# Shaping a helical minibinder against an MmyB-like ligand-binding domain

The starting design is an 84-residue minibinder with four helices, and modelling finds no dependable way to seat it on its target, an MmyB-like transcription regulator ligand binding domain-containing protein from Actinomycetes. All structures and outcomes here are computed, with no measured affinities behind them.

Target sequence: MLEPTAAIVVNRLTEILACTEGYRTLMGASGQLDDELPDLAGYAFTDPRAKQFFPDWDRVADHLVATLKQGPFRADPNIDALADRLTITAGAAFTDRVETVPSLPPVTGITRIQHPEAGALRMAYETLDLPADDDQQLIVYLPADDATAAALDALNGRRPGALRAVSG

Starting design: SLLEQRERFLRRLRRRPAPQYADVFGFFFEILLERLDDSDDDEESRRELIRDLRSEAERFSASFRPHAEAFVEAFEEVLRERRQ

Modelled complex:
Amino acid sequence: MLEPTAAIVVNRLTEILACTEGYRTLMGASGQLDDELPDLAGYAFTDPRAKQFFPDWDRVADHLVATLKQGPFRADPNIDALADRLTITAGAAFTDRVETVPSLPPVTGITRIQHPEAGALRMAYETLDLPADDDQQLIVYLPADDATAAALDALNGRRPGALRAVSG
Amino acid sequence: SLLEQRERFLRRLRRRPAPQYADVFGFFFEILLERLDDSDDDEESRRELIRDLRSEAERFSASFRPHAEAFVEAFEEVLRERRQ
Repeated sequence: MLEPTAAIVVNRLTEILACTEGYRTLMGASGQLDDELPDLAGYAFTDPRAKQFFPDWDRVADHLVATLKQGPFRADPNIDALADRLTITAGAAFTDRVETVPSLPPVTGITRIQHPEAGALRMAYETLDLPADDDQQLIVYLPADDATAAALDALNGRRPGALRAVSG
Repeated sequence: SLLEQRERFLRRLRRRPAPQYADVFGFFFEILLERLDDSDDDEESRRELIRDLRSEAERFSASFRPHAEAFVEAFEEVLRERRQ
């Protein structure tokens, strides 16, 4: 695997514009990446697997709403359309958060994942604003403890006793 | 190729990060190059990019900030070489 570390680039609509192979391995089992243009908010609020995959779903939902509320929010017609869709499909779970969640998402934190193959994972995320004229972010997910690191190594095809490739 | 540029970039880092961060650095390097290829690549744009990257590097923890600074220094060298 060329990119075992999980990372993505997202835009203001939380659409995933690029991802590492490590992210596909980590999040592919959730169904998040099934669509042609996957997005974090659409998955979290509309896919029935999301609440089981994210034990801390409430925090994930808050974070995503805070992200959508940055900047112009509904004054941007693309975000307005997304908010209408989420209002219809998710109802109060979305609209109550629009009313109450501040527009400043945390740039670091811990996300728990209940992975169907790897089990319970604790992932530390870091968020960087990409330079340029877009409101795009790089999000990196790293294991928050040794048990998670070992589980990710196994998931990515690295096992105890396997020959290690030497990185240059 | 882009893979060759990525590997060369990672090798010039003054402070080598842990393997998991090296993957992120390689990924981020490729994204930055792609954006440069998609935009007007002039001296002012390059200086603004480096300035923004330095500002982002300051947001990291004290333990990680030296690695982020090493990234910016190596990337600035790549930009200088591309002018030639």

Each step makes one or more replacements in the binder and is compared with the parent sequence, meaning the best design up to that point.

## Phe28Arg

What happens when arginine replaces a phenylalanine in the binder's second helix?

Phe28Arg scores below the parent sequence and is dropped. A charge replaces a nonpolar ring, but neither design has a reliable placement, so contacts cannot explain the result.

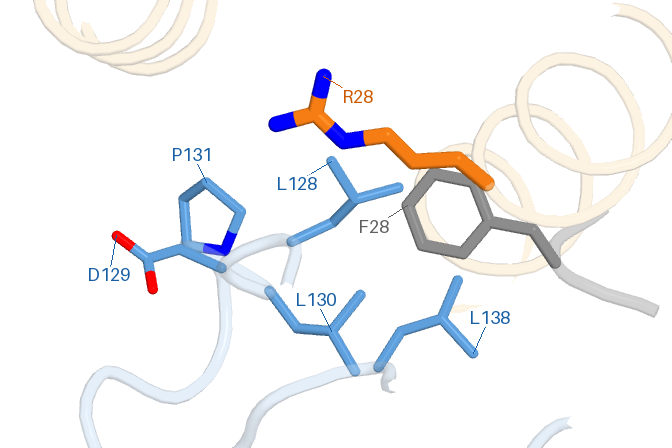
Phe28Arg, with the old side chain gray, the new one orange, and target residues including Leu128, Leu130 and Leu138 blue. Here and below, any dashes link polar atoms that lie close in one sampled model; the text follows the consensus of the predictions, so the two can differ.

## Phe28Ile

How does isoleucine fare at the same position?

Phe28Ile is predicted to be tolerated, scoring about level with the parent sequence, which stays unchanged. The side chain remains hydrophobic, and the binder's placement remains uncertain.

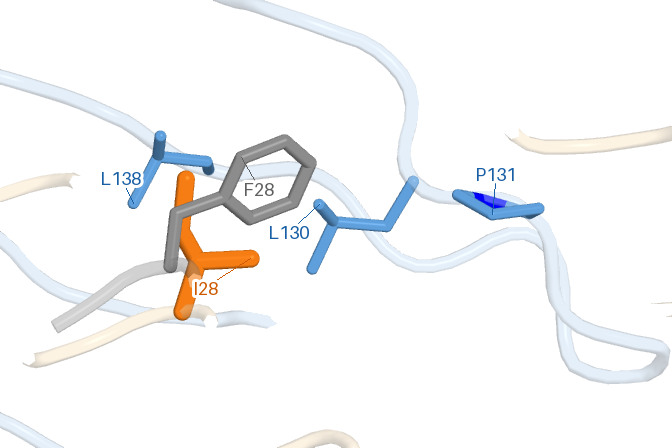
Phe28Ile with target Leu130, Pro131 and Leu138.

## Arg35Ser

What if an arginine farther along helix 2 becomes serine?

The calculation disfavors Arg35Ser, so arginine stays. A long, charged side chain gives way to a short polar one, with no trustworthy contacts to show why that matters.

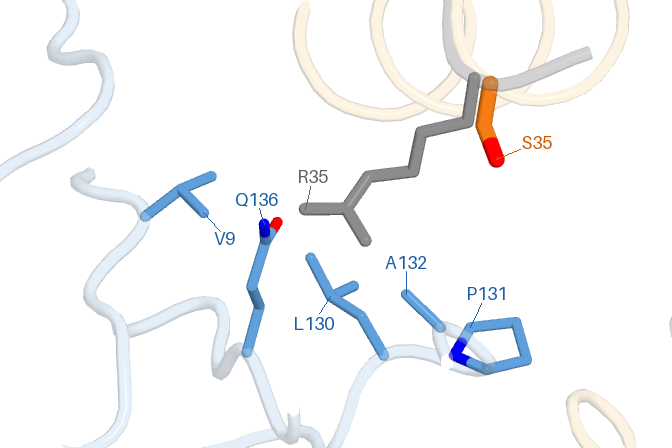
Arg35Ser with target Val9, Leu130 and Gln136.

## Asp23Phe

Does an aromatic ring suit the early part of helix 2?

Asp23Phe is expected to give a weaker binder and is set aside. Trading this carboxylate for hydrophobic surface leaves the complex as poorly defined as before.

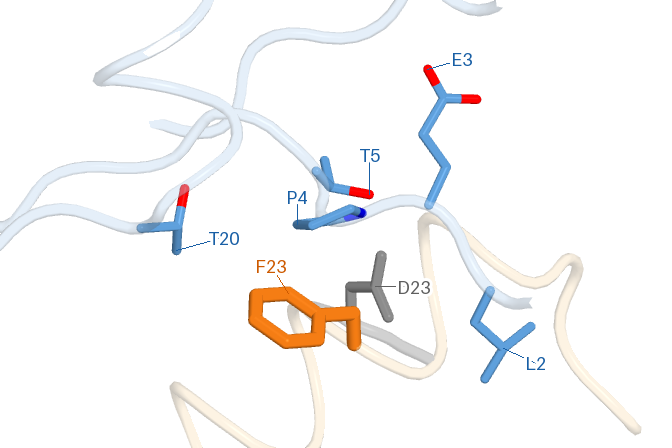
Asp23Phe with target Glu3, Pro4 and Thr5.

## Phe27Ser/Arg59Tyr

What comes of removing a ring from helix 2 while adding one to helix 3?

Phe27Ser/Arg59Tyr is predicted to be damaging, and neither replacement is kept. The binder still has no settled position, and the two effects cannot be separated.

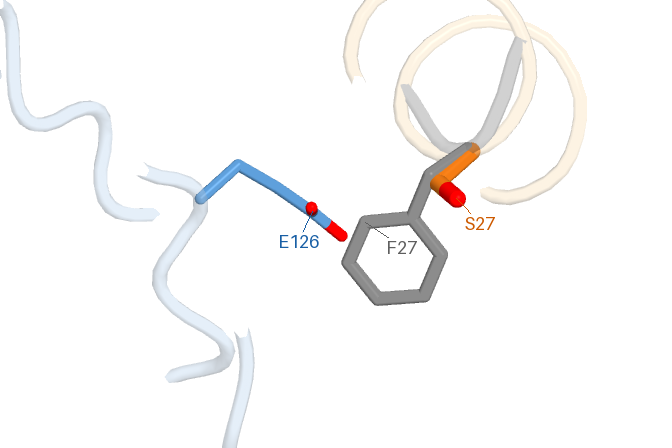
Phe27Ser with target Glu126, the old binder laid onto the new pose.

## Phe27Tyr

What if binder position 27 keeps its ring and gains a hydroxyl?

The Phe27Tyr design is predicted to bind more weakly, so phenylalanine remains. Burying an unpaired hydroxyl is generally costly, but the model is too uncertain to say whether that happens here.

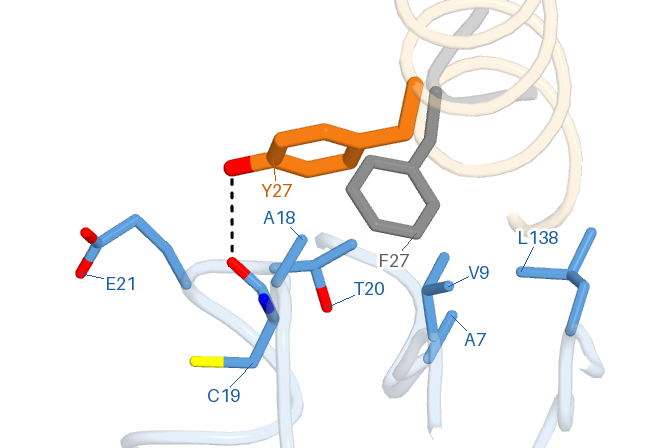
Phe27Tyr with target Ala7, Val9, Ala18 and Thr20.

## Ala68Phe

How does a much larger side chain in helix 4 affect the design?

Ala68Phe scores above the parent sequence and is carried forward. The binder now takes a well-defined position, with its new ring against Leu128 on a target strand. Phenylalanine plausibly reaches a nonpolar surface that alanine is too short to cover.

In this arrangement, binder Phe28 also meets target Leu128, along with Leu130 and Leu138. Such hydrophobic surroundings may explain why arginine was disfavored at position 28 while isoleucine was tolerated.

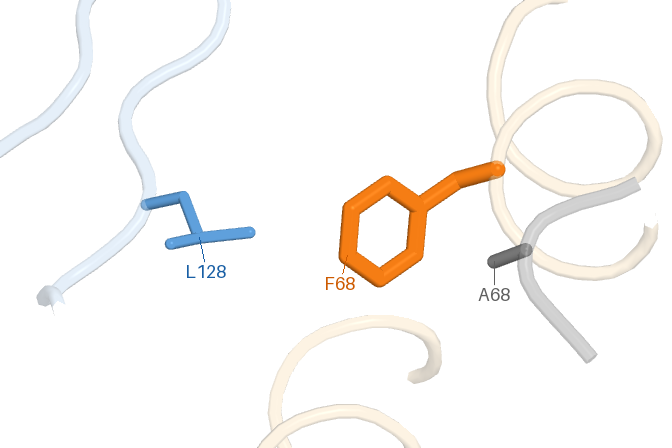
Ala68Phe with target Leu128.

## Tyr21Arg/Glu56Arg

What do arginines do in the loop before helix 2 and in helix 3?

Tyr21Arg/Glu56Arg scores far below the parent sequence and is discarded. Beforehand, binder Tyr21 rests against target Leu142. Binder Glu56 lies along target Leu128 and Asp129 and hydrogen-bonds to the Asp129 backbone, although the two side chains carry like charges.

With both arginines, the binder no longer docks reliably. A positive charge near target Asp129 looks attractive on paper, but lost aromatic packing or a disturbed backbone bond could outweigh it. Either replacement, or both, may be responsible.

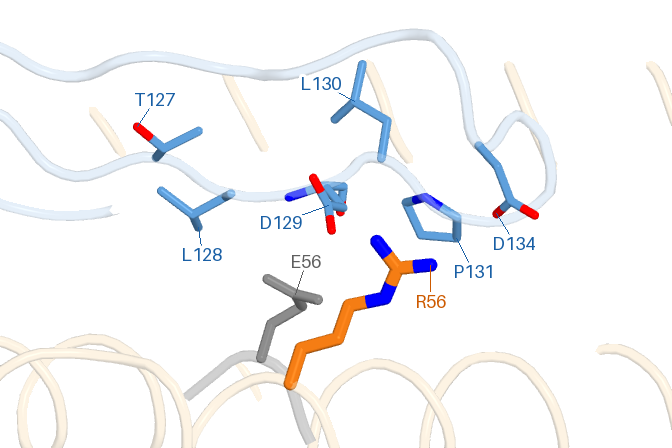
Glu56Arg with target Thr127, Leu128 and Asp129.

## Phe28Trp

How does tryptophan compare with phenylalanine at binder position 28?

Phe28Trp is predicted to bind far more tightly and joins the parent sequence. Phenylalanine touches target Leu128, Leu130 and Leu138; tryptophan keeps Leu128 and Leu138 and reaches Val140 in place of Leu130.

Other binder residues adjust too. Phe27 exchanges target Leu138 for Ile8, Ile31 picks up target Leu138, and Leu53 meets target Leu128. The broad indole seems to fill the hydrophobic face of these strands more fully and to seat helices 2 and 3 better.

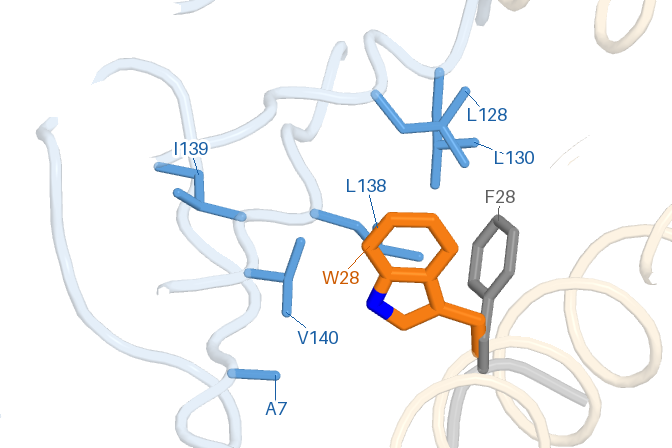
Phe28Trp with target Leu128, Leu130, Leu138 and Val140.

## Ser39Lys

Does a positive charge matter in the loop after helix 2?

Ser39Lys leaves the prediction essentially unchanged and is not adopted. Neither side chain makes lasting contact with the target, which probably explains the indifference. Binder Asp52 loses touch with target Pro131 at no evident cost.

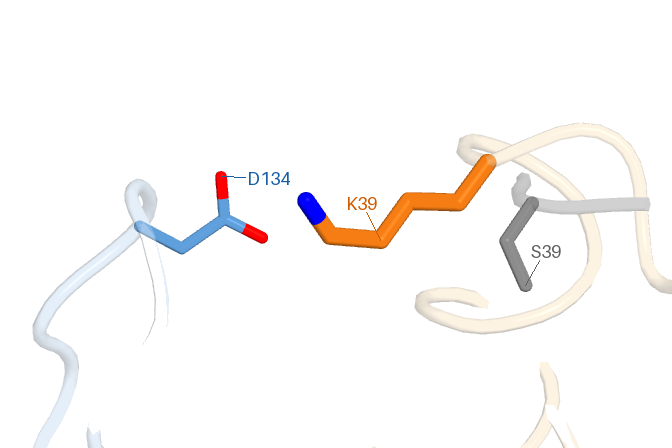
Ser39Lys with target Asp134.

## Glu56Asn

What if binder Glu56 becomes a shorter, neutral amide?

Glu56Asn scores about the same as the parent sequence, so glutamate stays. Asparagine preserves the contacts with target Leu128 and Asp129, including the backbone hydrogen bond, and binder Arg59 comes to lie against Asp129. The like-charge pairing disappears, yet that relief brings no clear net gain.

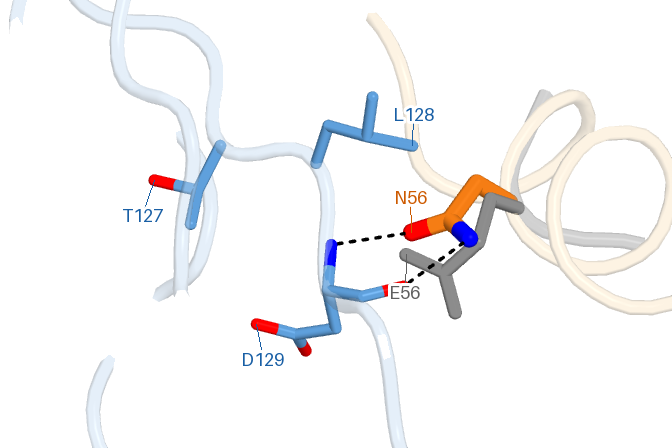
Glu56Asn with target Thr127, Leu128 and Asp129.

## Val24Ile

What difference does one extra carbon make at position 24 in helix 2?

Val24Ile is predicted to be severely damaging and is rejected. Both side chains touch target Thr5 and Val140, but contacts vanish elsewhere: binder Asp23 leaves target Thr5, binder Phe27 leaves target Ile8, and binder Phe64 leaves target Val140. Valine may already fill the available space, so that added bulk displaces its neighbors.

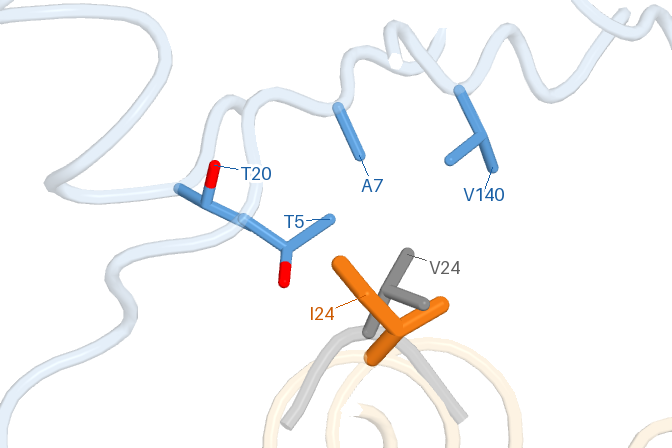
Val24Ile with target Thr5, Ala7, Thr20 and Val140.

## Glu56Gln/Ser61Thr

How does glutamine in helix 3 work together with threonine in the following loop?

Glu56Gln/Ser61Thr is favored by the calculation, and both replacements enter the parent sequence. Binder Gln56 keeps glutamate's contacts with target Leu128 and Asp129 and its backbone hydrogen bond, without the repelling charge. Binder Thr61 retains serine's hydrogen bonds to target Glu126 and adds packing against that residue and target Thr108, plausibly through its extra methyl group.

Meanwhile, binder Arg35 shifts from target Leu130 to Asp133, and binder Asp52 parts from target Pro131. Charge relief and closer packing could both contribute, but neither replacement is tested alone.

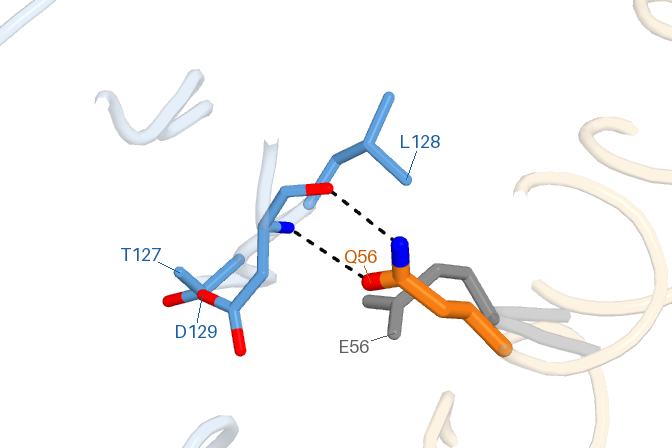
Glu56Gln with target Thr127, Leu128 and Asp129.

## Val24Ile alongside Gln56 and Thr61

How does the updated parent sequence respond to isoleucine at position 24?

Val24Ile is again expected to make a weaker binder, though by a smaller margin, and valine stays. Isoleucine touches target Ala7 as well as Thr5 and Val140. Binder Leu49 and Asp52 gain contact with target Pro131, while binder Arg35 loses target Asp133. These contacts do not readily explain the decline, although the distant changes would fit a binder nudged out of position.

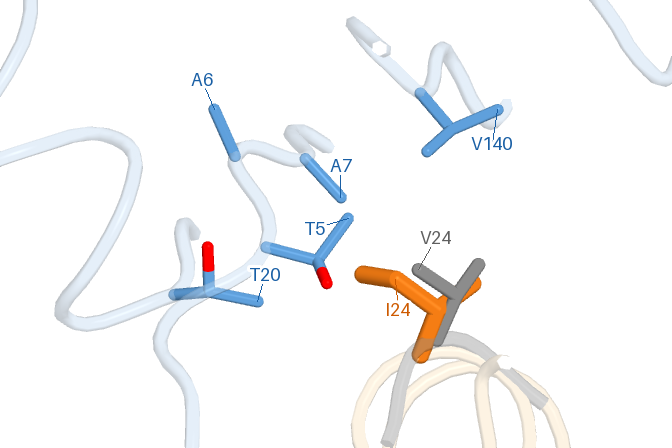
Val24Ile with target Thr5, Ala6, Ala7, Thr20 and Val140.

## Val24Ile/Arg82Ile

What if that isoleucine is paired with another near the end of helix 4?

Val24Ile/Arg82Ile scores below the parent sequence and is not kept. Binder position 24 still meets target Thr5 and Val140, and position 82 has no persistent target contact as either residue. Binder Arg6 loses its salt bridge to target Glu3, and binder Leu32 separates from target Leu130. Val24Ile is disfavored by itself in this parent sequence, so it may account for the result, and Arg82Ile does not rescue it.

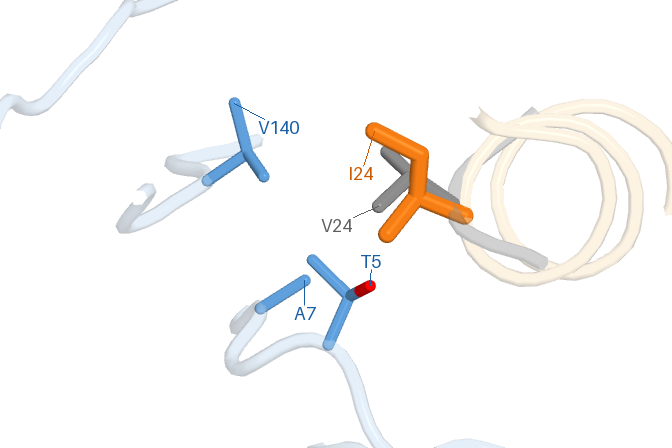
Val24Ile with target Thr5, Ala7 and Val140.

## Phe28Trp/Glu56Gln/Ser61Thr/Ala68Phe

Which design comes out best overall?

The design carrying Phe28Trp/Glu56Gln/Ser61Thr/Ala68Phe scores far above the starting design and has a confidently modelled interface.

Final design: SLLEQRERFLRRLRRRPAPQYADVFGFWFEILLERLDDSDDDEESRRELIRDLRSQAERFTASFRPHFEAFVEAFEEVLRERRQ

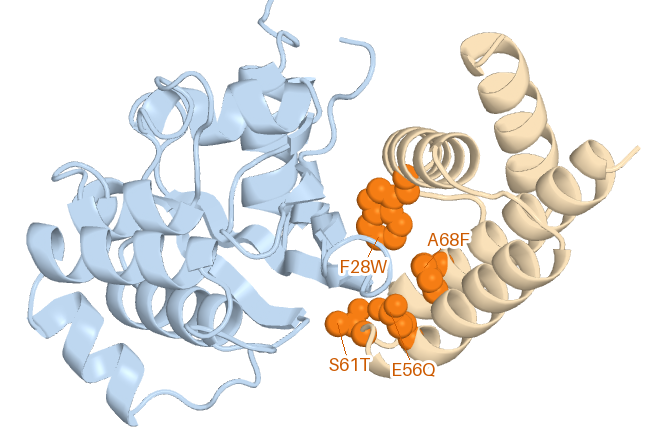
The whole final complex, with the target pale blue, the binder pale orange, and side chains that differ from the start as orange spheres.

## What does this target want from a binder?

The predictions favor large aromatic side chains over the target's hydrophobic strands. Binder Trp28 covers target Leu128, Leu138 and Val140, and binder Phe68 joins it at Leu128. Binder Phe27 spans the patch around target Ala7, Val9 and Ala18, while the binder's Tyr21, Val24, Ile31, Leu32, Leu53, Phe60 and Phe64 extend the nonpolar surface.

Around this core, the favored design supplies polar partners. Binder Gln56 hydrogen-bonds to the backbone of target Asp129, and binder Thr61 both bonds to and rests against target Glu126; their predicted benefit is established only as a pair. Binder Arg6 and Arg59 form salt bridges with target Glu3 and Asp129, respectively, while binder Asp23 and Arg35 hydrogen-bond to target Thr5 and Gln136.

The calculations argue against enlarging binder Val24 to isoleucine or installing arginines at 21 and 56 together. In the uncertainly placed starting design, they also disfavor Phe28Arg, Phe27Tyr, Asp23Phe, Arg35Ser and Phe27Ser/Arg59Tyr. Added bulk is thus predicted to be advantageous only in particular places: the favored binder has broad rings at 28 and 68, a compact valine at 24, and its hydrogen bonds intact at the rim.